# Editing an antibody Fv against a CUB domain-containing protein

The target is a CUB domain-containing protein from Percomorphaceae: RQNKSVKCGGILSAPSGNISTPNFPGLYPYNTKCSWLIVVAEGSSILLTFNFFELEFHGNCAYDYIKIYNGMARDEGNLLGTFCGDISPPQFTSSWNVMSIIFHSDRHVAFRGFNLSYRKGNIFYTP

The starting Fv, numbered sequentially along each chain, is: VH: QVQLQESGPGLVAPSQSLSITCTVSGFSLARFRMNWVRQPPGKGLEWLGMIKHNGSTAYNSALKSRLSISKDNSKSQVFLKMNSLHTDDTARYYCARSINGFFEYWGQGTTLTVSS VL: DIVLTQSPASLSASVGETVTITCRASGNIGYYLAWYQQKQGKSPQLLVYSASRLADGVPSRFSGSGSGTQYSLKINSLQPEDFGSYYCQHYRSDIPTFGGGTKLEIK

Computed backbone of the complex, before any changes:
Amino acid sequence: RQNKSVKCGGILSAPSGNISTPNFPGLYPYNTKCSWLIVVAEGSSILLTFNFFELEFHGNCAYDYIKIYNGMARDEGNLLGTFCGDISPPQFTSSWNVMSIIFHSDRHVAFRGFNLSYRKGNIFYTP
Amino acid sequence: QVQLQESGPGLVAPSQSLSITCTVSGFSLARFRMNWVRQPPGKGLEWLGMIKHNGSTAYNSALKSRLSISKDNSKSQVFLKMNSLHTDDTARYYCARSINGFFEYWGQGTTLTVSS
Amino acid sequence: DIVLTQSPASLSASVGETVTITCRASGNIGYYLAWYQQKQGKSPQLLVYSASRLADGVPSRFSGSGSGTQYSLKINSLQPEDFGSYYCQHYRSDIPTFGGGTKLEIK
Repeated sequence: RQNKSVKCGGILSAPSGNISTPNFPGLYPYNTKCSWLIVVAEGSSILLTFNFFELEFHGNCAYDYIKIYNGMARDEGNLLGTFCGDISPPQFTSSWNVMSIIFHSDRHVAFRGFNLSYRKGNIFYTP
Repeated sequence: QVQLQESGPGLVAPSQSLSITCTVSGFSLARFRMNWVRQPPGKGLEWLGMIKHNGSTAYNSALKSRLSISKDNSKSQVFLKMNSLHTDDTARYYCARSINGFFEYWGQGTTLTVSS
Repeated sequence: DIVLTQSPASLSASVGETVTITCRASGNIGYYLAWYQQKQGKSPQLLVYSASRLADGVPSRFSGSGSGTQYSLKINSLQPEDFGSYYCQHYRSDIPTFGGGTKLEIK
């Protein structure tokens, strides 16, 4: 009888909201992958702001990390960045109405994780 | 390309004040934590305190009443101030950048001698 | 406050030998432990973080292990450049402390 996974992630369609690692502000669980897809109204951007950030450090973020995509995560061309350590990622504004966020943790060593806010931004003109 | 360099007065009389500057390059002080650590001759390392990216500070409890750490992000400088110096404060003083709580980059250190 | 006790305080060894340095914590610090090397007249340099993860550029002959209250730094096949002082440091909280150090000398 082992804990096989922690339930996290999902599709977020509200015009604003918060995303956190499991157990925030406690230590995030080991061996966990969370996937969030943010979908707001067509023609609008998404603004991401990190309120807190503390993941295990590695020079190439090989252990614990968050990946932020300007669109669907299955398209690596959408990758905006990969982040770990305790330096907050910058604020992001998406190019369209979809963003993806992937959190990954490895076998051991955990920190408090992250909390971010997102909101629907300015409406784009569509030619 | 990360570099840290301490500079200070070298020799100071007892009861006076110390001011040491750490000049950094290759990164922004607005995004990283900075620490001061000292090492008396022939002895071990003693953490003095730190300043976070947002300017908040924490200090070694035994020295807190005499210490002040500040920074100027635009000049890439971190400052250590220590009042009421004793001969026991003779040491090499280091600044160090930390992440997650461990010290990944250290300056060369600057020696302070407190002597009458 | 968590006290880190290193042993031995000093150690003599020959090039090619394997040595182990220990660090004991007065309270549980989990994996939040780092090791530093300091050569004579130089600044400390990070060797290990998170108890067992090697910092960039550190030779694989160095290894860290342990959790909770007991930790070790092992140096396989000592090289001339490995002689110097070694310090453990915990970061379980915002107030870190260092061990007293271990001086590794050539026999």

All structures and binding outcomes here are computer predictions, not measurements.

## VH N100E

VH N100, in CDR-H3, hydrogen-bonds to the backbone of target L55 and F57, bonds through its own backbone to D86, and rests against F111. Could glutamate here cost the binder some grip?

Yes, the predicted grip loosens, and the model cannot place the variant confidently. A longer, negative side chain probably suits this acidic stretch poorly.

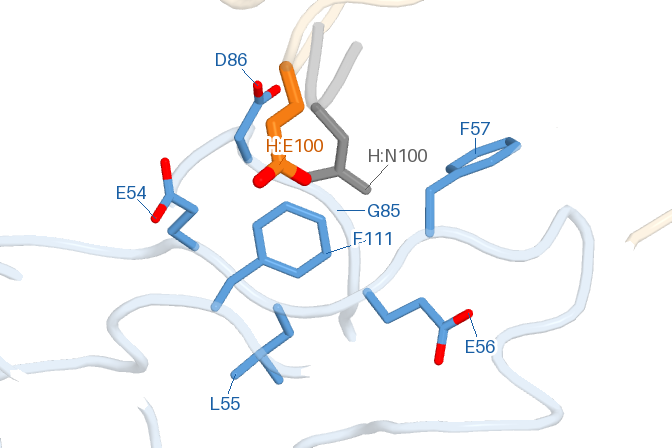
VH N100E laid onto the earlier pose near target L55, F57 and D86, with the old side chain gray, the new one orange and target residues blue. Here and below, any dashes link polar atoms that lie close in one sampled model; the discussion ignores those that don't recur across predictions.

## VL Y32A

VL Y32, in CDR-L1, hydrogen-bonds to the backbone of target A110 and packs against F111. Does the alanine variant bind more tightly or more loosely?

More loosely, the model predicts, and no reliable pose emerges. A methyl group may be too small to cover F111.

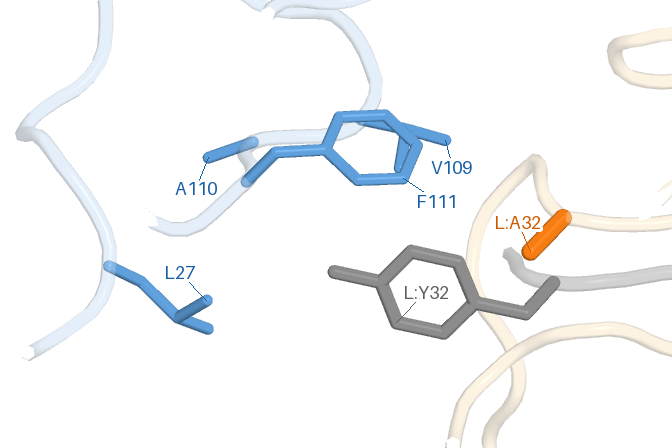
VL Y32A with target A110 and F111.

## VL Y49M

Framework residue VL Y49 lies against target F57. Does methionine reduce affinity?

No, predicted affinity seems steady. Methionine only grazes target F57 and Y63, so an aromatic ring appears dispensable here. The tyrosine stays.

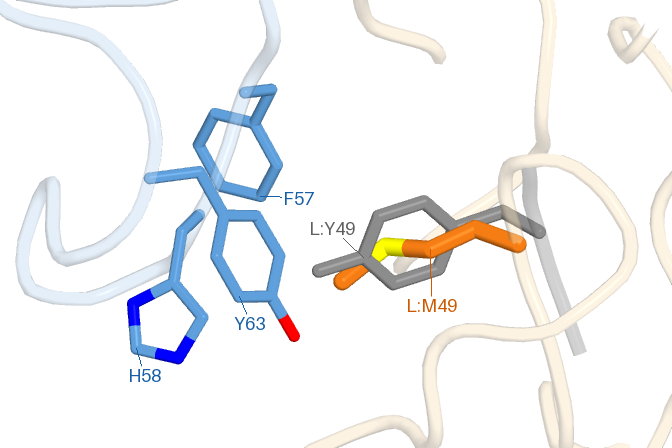
VL Y49M with target F57 and Y63.

## VH N100S

VH N100 bonds to the target backbone at L55 and F57. Could serine weaken the binder's hold?

Yes, the modelled hold weakens, and the pose is uncertain. Serine is polar too, but probably too short to reproduce the amide's hydrogen bonds.

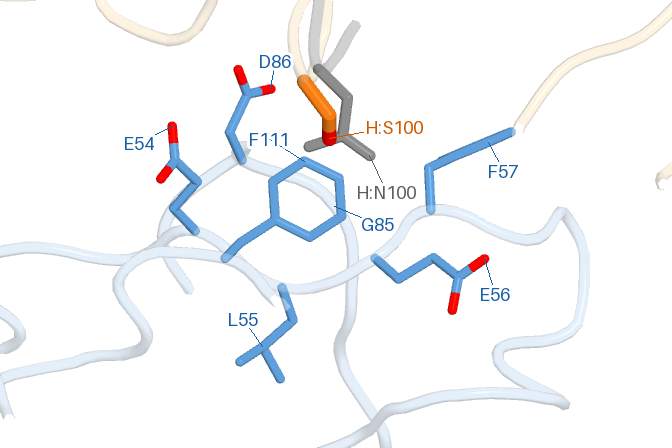
VH N100S with target L55, F57 and D86.

## VL R53T

VL R53, in CDR-L2, forms salt bridges with target E56 and D106, packs against E56 and Y63, and hydrogen-bonds to the H108 backbone. Is binding tighter or looser with threonine?

It is predicted to be looser, with no dependable pose. Threonine likely lacks the reach to engage these acids.

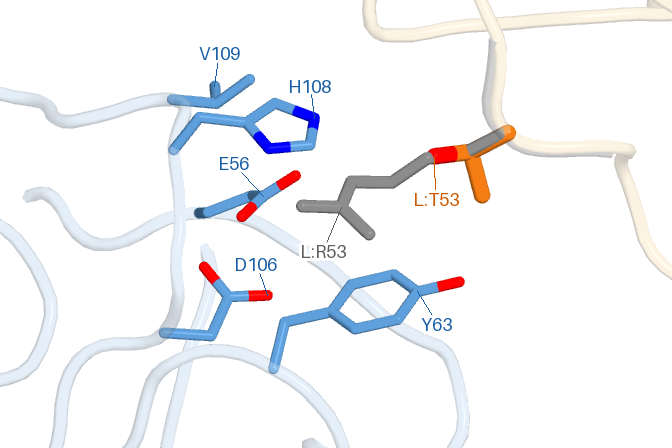
VL R53T laid onto the earlier pose near target E56, Y63 and D106.

## VL Y91R

VL Y91, in CDR-L3, just brushes target F111. Does arginine lower affinity?

No, computed affinity is about the same. Arginine gains a salt bridge with target E54 but sits near the positive R112. Meanwhile VH R31 loses its contacts with target I87 and S88, and VL Y32 its bond to A110. Gains and losses may cancel, and the edit is not kept.

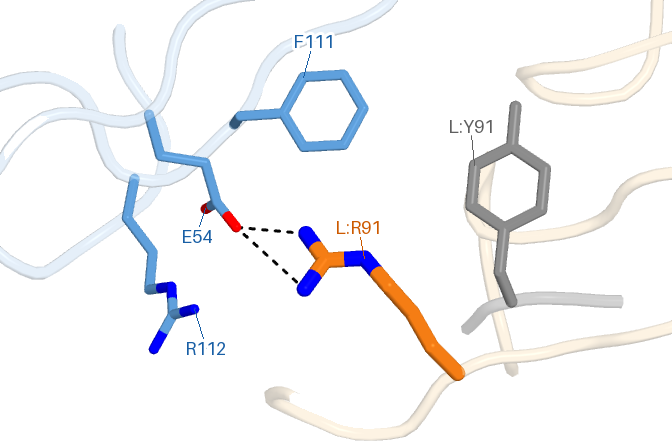
VL Y91R with target E54, F111 and R112.

## VL R53E

VL R53 pairs with target E56 and D106. Could glutamate cost some grip?

Yes, the predicted grip slackens, and the model settles on no clear pose. Reversing the charge presumably turns attraction to these acids into repulsion.

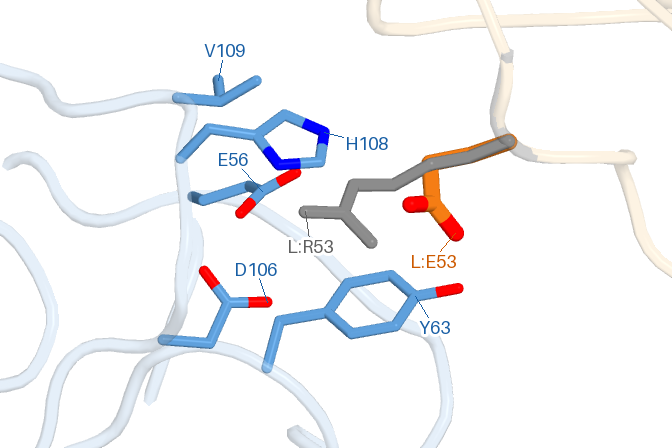
VL R53E laid onto the earlier pose near target E56 and D106.

## VH R31L

VH R31, in CDR-H1, packs against target I87 and hydrogen-bonds to the S88 backbone. Does leucine make binding tighter or looser?

Looser, by prediction, and the placement is doubtful. Leucine could offer I87 a nonpolar surface, but its side chain cannot hydrogen-bond, which may matter here.

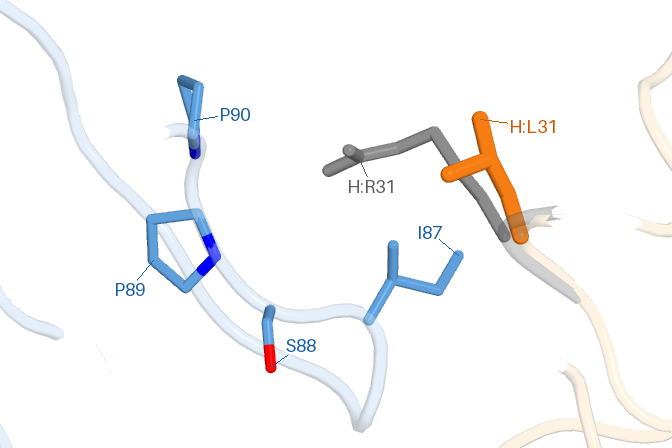
VH R31L with target I87 and S88.

## VL R53I

Besides its salt bridges, VL R53 packs against target E56 and Y63. Does isoleucine reduce affinity?

Yes, predicted affinity seems to fall, again without a trustworthy pose. Nonpolar bulk alone apparently cannot satisfy this acidic patch.

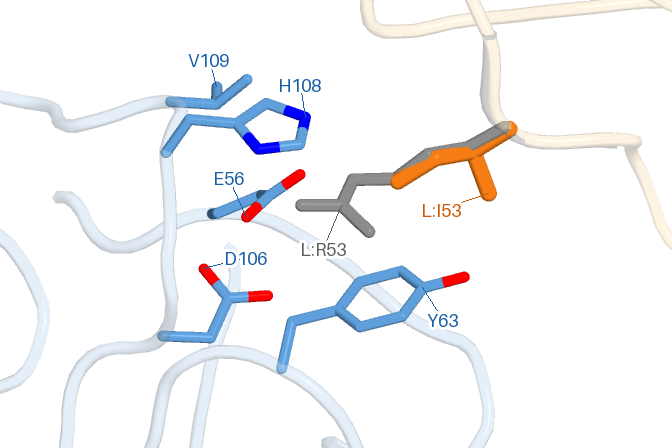
VL R53I laid onto the earlier pose near target E56, Y63 and D106.

## VH R33K

VH R33, in CDR-H1, forms a salt bridge with target D86. Could lysine loosen the grip?

No, the predicted grip tightens greatly, and this becomes the best design so far. Lysine makes the same salt bridge, so the contacts do not explain the gain. Its smaller charged tip may simply fit better.

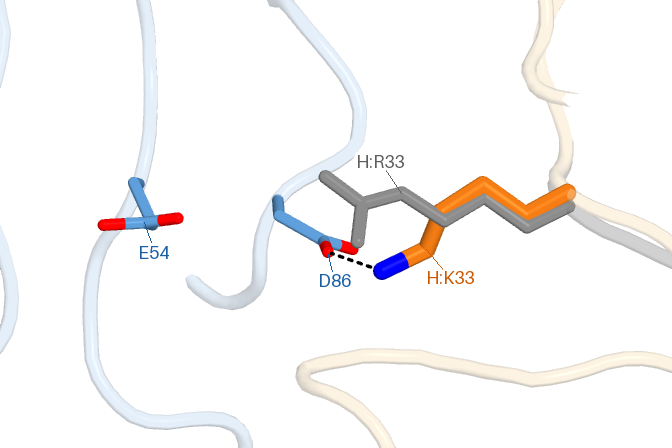
VH R33K with target E54 and D86.

## VL Y32V

VL Y32 touches target F111 and bonds to the A110 backbone. Does the valine variant bind more tightly or more loosely than the best design so far?

More tightly, the model predicts, and the edit is carried forward. Valine gives up the hydrogen bond but still packs against F111. VL S50 now bonds to target E56, VL Y91 meets F111 and VL R92 meets L27, while VH R31 loses I87 and S88 and VH I99 loses G85. Valine may let the light chain settle while keeping bulk that alanine lacked, though alanine was tested without VH R33K.

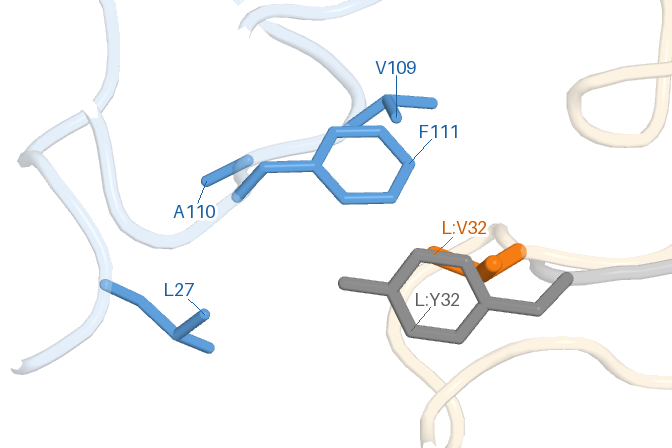
VL Y32V with target L27, A110 and F111.

## VH I99G

VH I99, in CDR-H3, packs against target F57. Does glycine reduce affinity?

Yes, modelled affinity seems to drop. Glycine hardly reaches target F57 or D86. New contacts appear elsewhere, but VH F32 loses target I87, VH N100 its bond to D86, and VL Y49 its packing on F57. Removing the side chain probably uncovers F57 and makes the loop floppier.

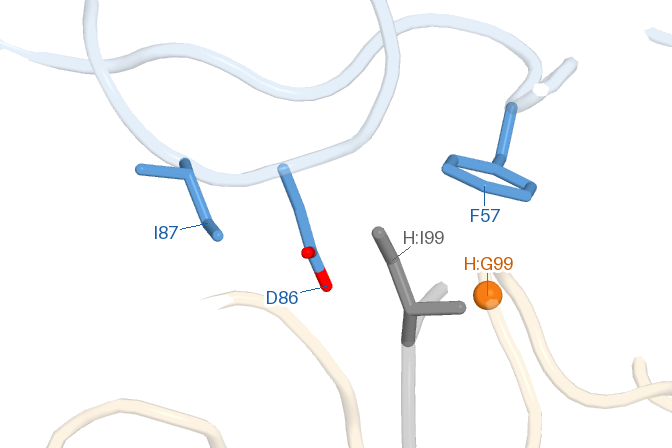
VH I99G with target F57 and D86.

## VL R53H

VL R53 now bridges target E56 and D106 and lies against Y63. Could histidine cost some grip?

No, the predicted grip stays about as before. Histidine hydrogen-bonds to E56 and keeps the Y63 packing, while VH R31 regains its bond to target S88. Combining a hydrogen-bond donor with a flat packing surface may be what threonine, glutamate and isoleucine could not do, although they were tested on the starting design. Arginine stays.

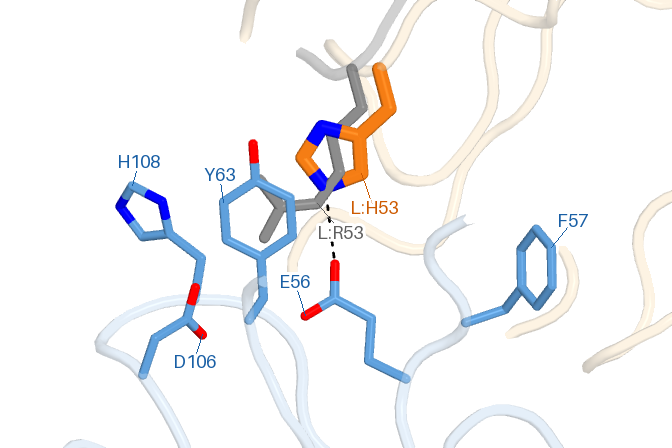
VL R53H with target E56, Y63 and D106.

## VH N100K

VH N100 still bonds to target L55, F57 and D86, and packs against F57 and F111. Is binding tighter or looser with lysine?

Far looser, in the prediction, with no credible pose. Negative, smaller and positive replacements all lose ground, suggesting that the site needs asparagine's particular length and hydrogen-bond geometry.

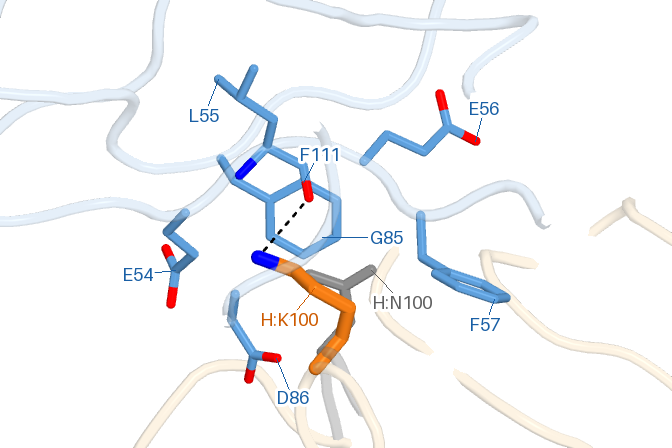
VH N100K with target L55, F57 and D86.

## VL S50F

VL S50, in CDR-L2, hydrogen-bonds to target E56. Does phenylalanine lower affinity?

Yes, predicted affinity falls sharply. The ring touches target E56, F57, V109 and F111, but the hydrogen bond is gone and VL Y91 loses F111. Despite its many contacts, the ring likely crowds the site and covers an acid without a polar partner.

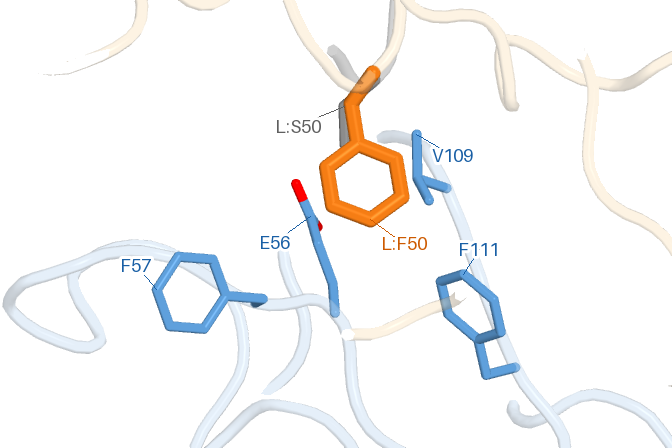
VL S50F with target E56, F57, V109 and F111.

## VL Y31A

VL Y31, in CDR-L1, packs against target H108 and V109. Could alanine weaken the hold?

No, the computed hold strengthens, making this the best design so far. Alanine keeps the H108 contact, and VL R53 gains a hydrogen bond to that residue. Removing the ring may let this target loop sit more comfortably.

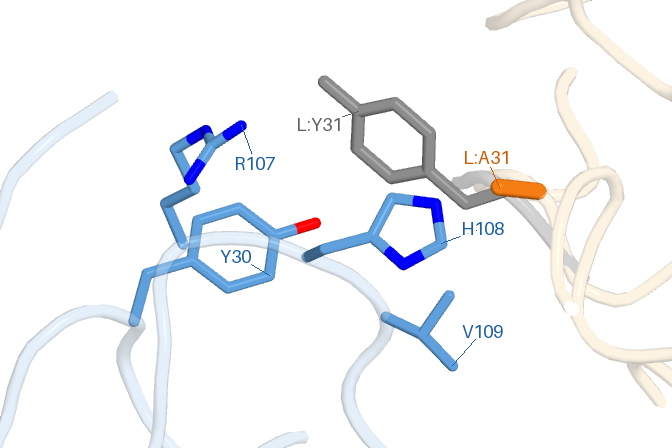
VL Y31A with target H108 and V109.

## VH I99H

VH I99 rests against target F57 and G85. Does the histidine variant bind more tightly or more loosely?

Neither; it is expected to bind about as well. Histidine still packs against F57, though VL Y49 loses that contact and VL D94 comes near the like-charged target E54. Set beside glycine, this suggests that covering F57 matters more than the exact side chain. Isoleucine stays.

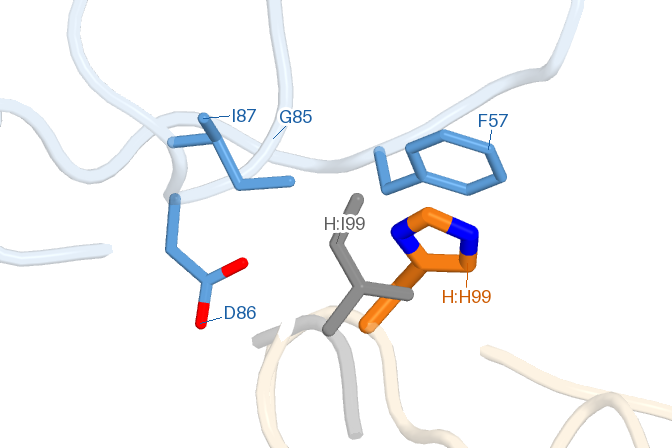
VH I99H with target F57 and G85.

## The resulting design

The best design overall carries VH R33K, VL Y32V and VL Y31A. It is predicted to bind far better than the start, with a confidently modelled interface.

Its sequence is: VH: QVQLQESGPGLVAPSQSLSITCTVSGFSLARFKMNWVRQPPGKGLEWLGMIKHNGSTAYNSALKSRLSISKDNSKSQVFLKMNSLHTDDTARYYCARSINGFFEYWGQGTTLTVSS VL: DIVLTQSPASLSASVGETVTITCRASGNIGAVLAWYQQKQGKSPQLLVYSASRLADGVPSRFSGSGSGTQYSLKINSLQPEDFGSYYCQHYRSDIPTFGGGTKLEIK

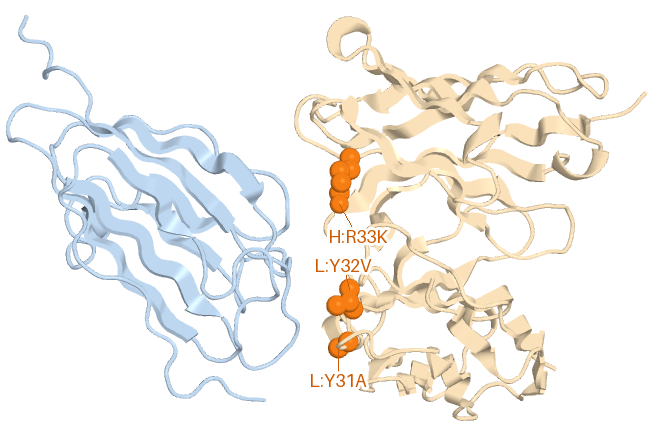
The whole final complex, with the target pale blue, the binder pale orange and the side chains that differ from the start as orange spheres.

## What this target wants from a binder

The site is made of loops that mix acids with exposed nonpolar residues. For the polar parts, the predictions favor asparagine at VH 100 against the target L55 and F57 backbone, and lysine at VH 33 against target D86. They also favor arginine at VL 53 facing target E56 and D106, with histidine an acceptable substitute, and a small polar serine at VL 50 beside E56.

For packing, they favor a substantial side chain at VH 99 on target F57, a compact valine at VL 32 on F111, and a small alanine at VL 31 by H108. Arginine is preferred to leucine at VH 31, next to target I87. VL 49 tolerates methionine and VL 91 arginine, without predicted gain.

The predictions argue against replacing VH N100, putting an acidic or short branched residue at VL 53, adding a bulky ring at VL 50, or trimming VH 99 to glycine or VL 32 to alanine. Throughout, fit appears to matter more than the sheer amount of contact.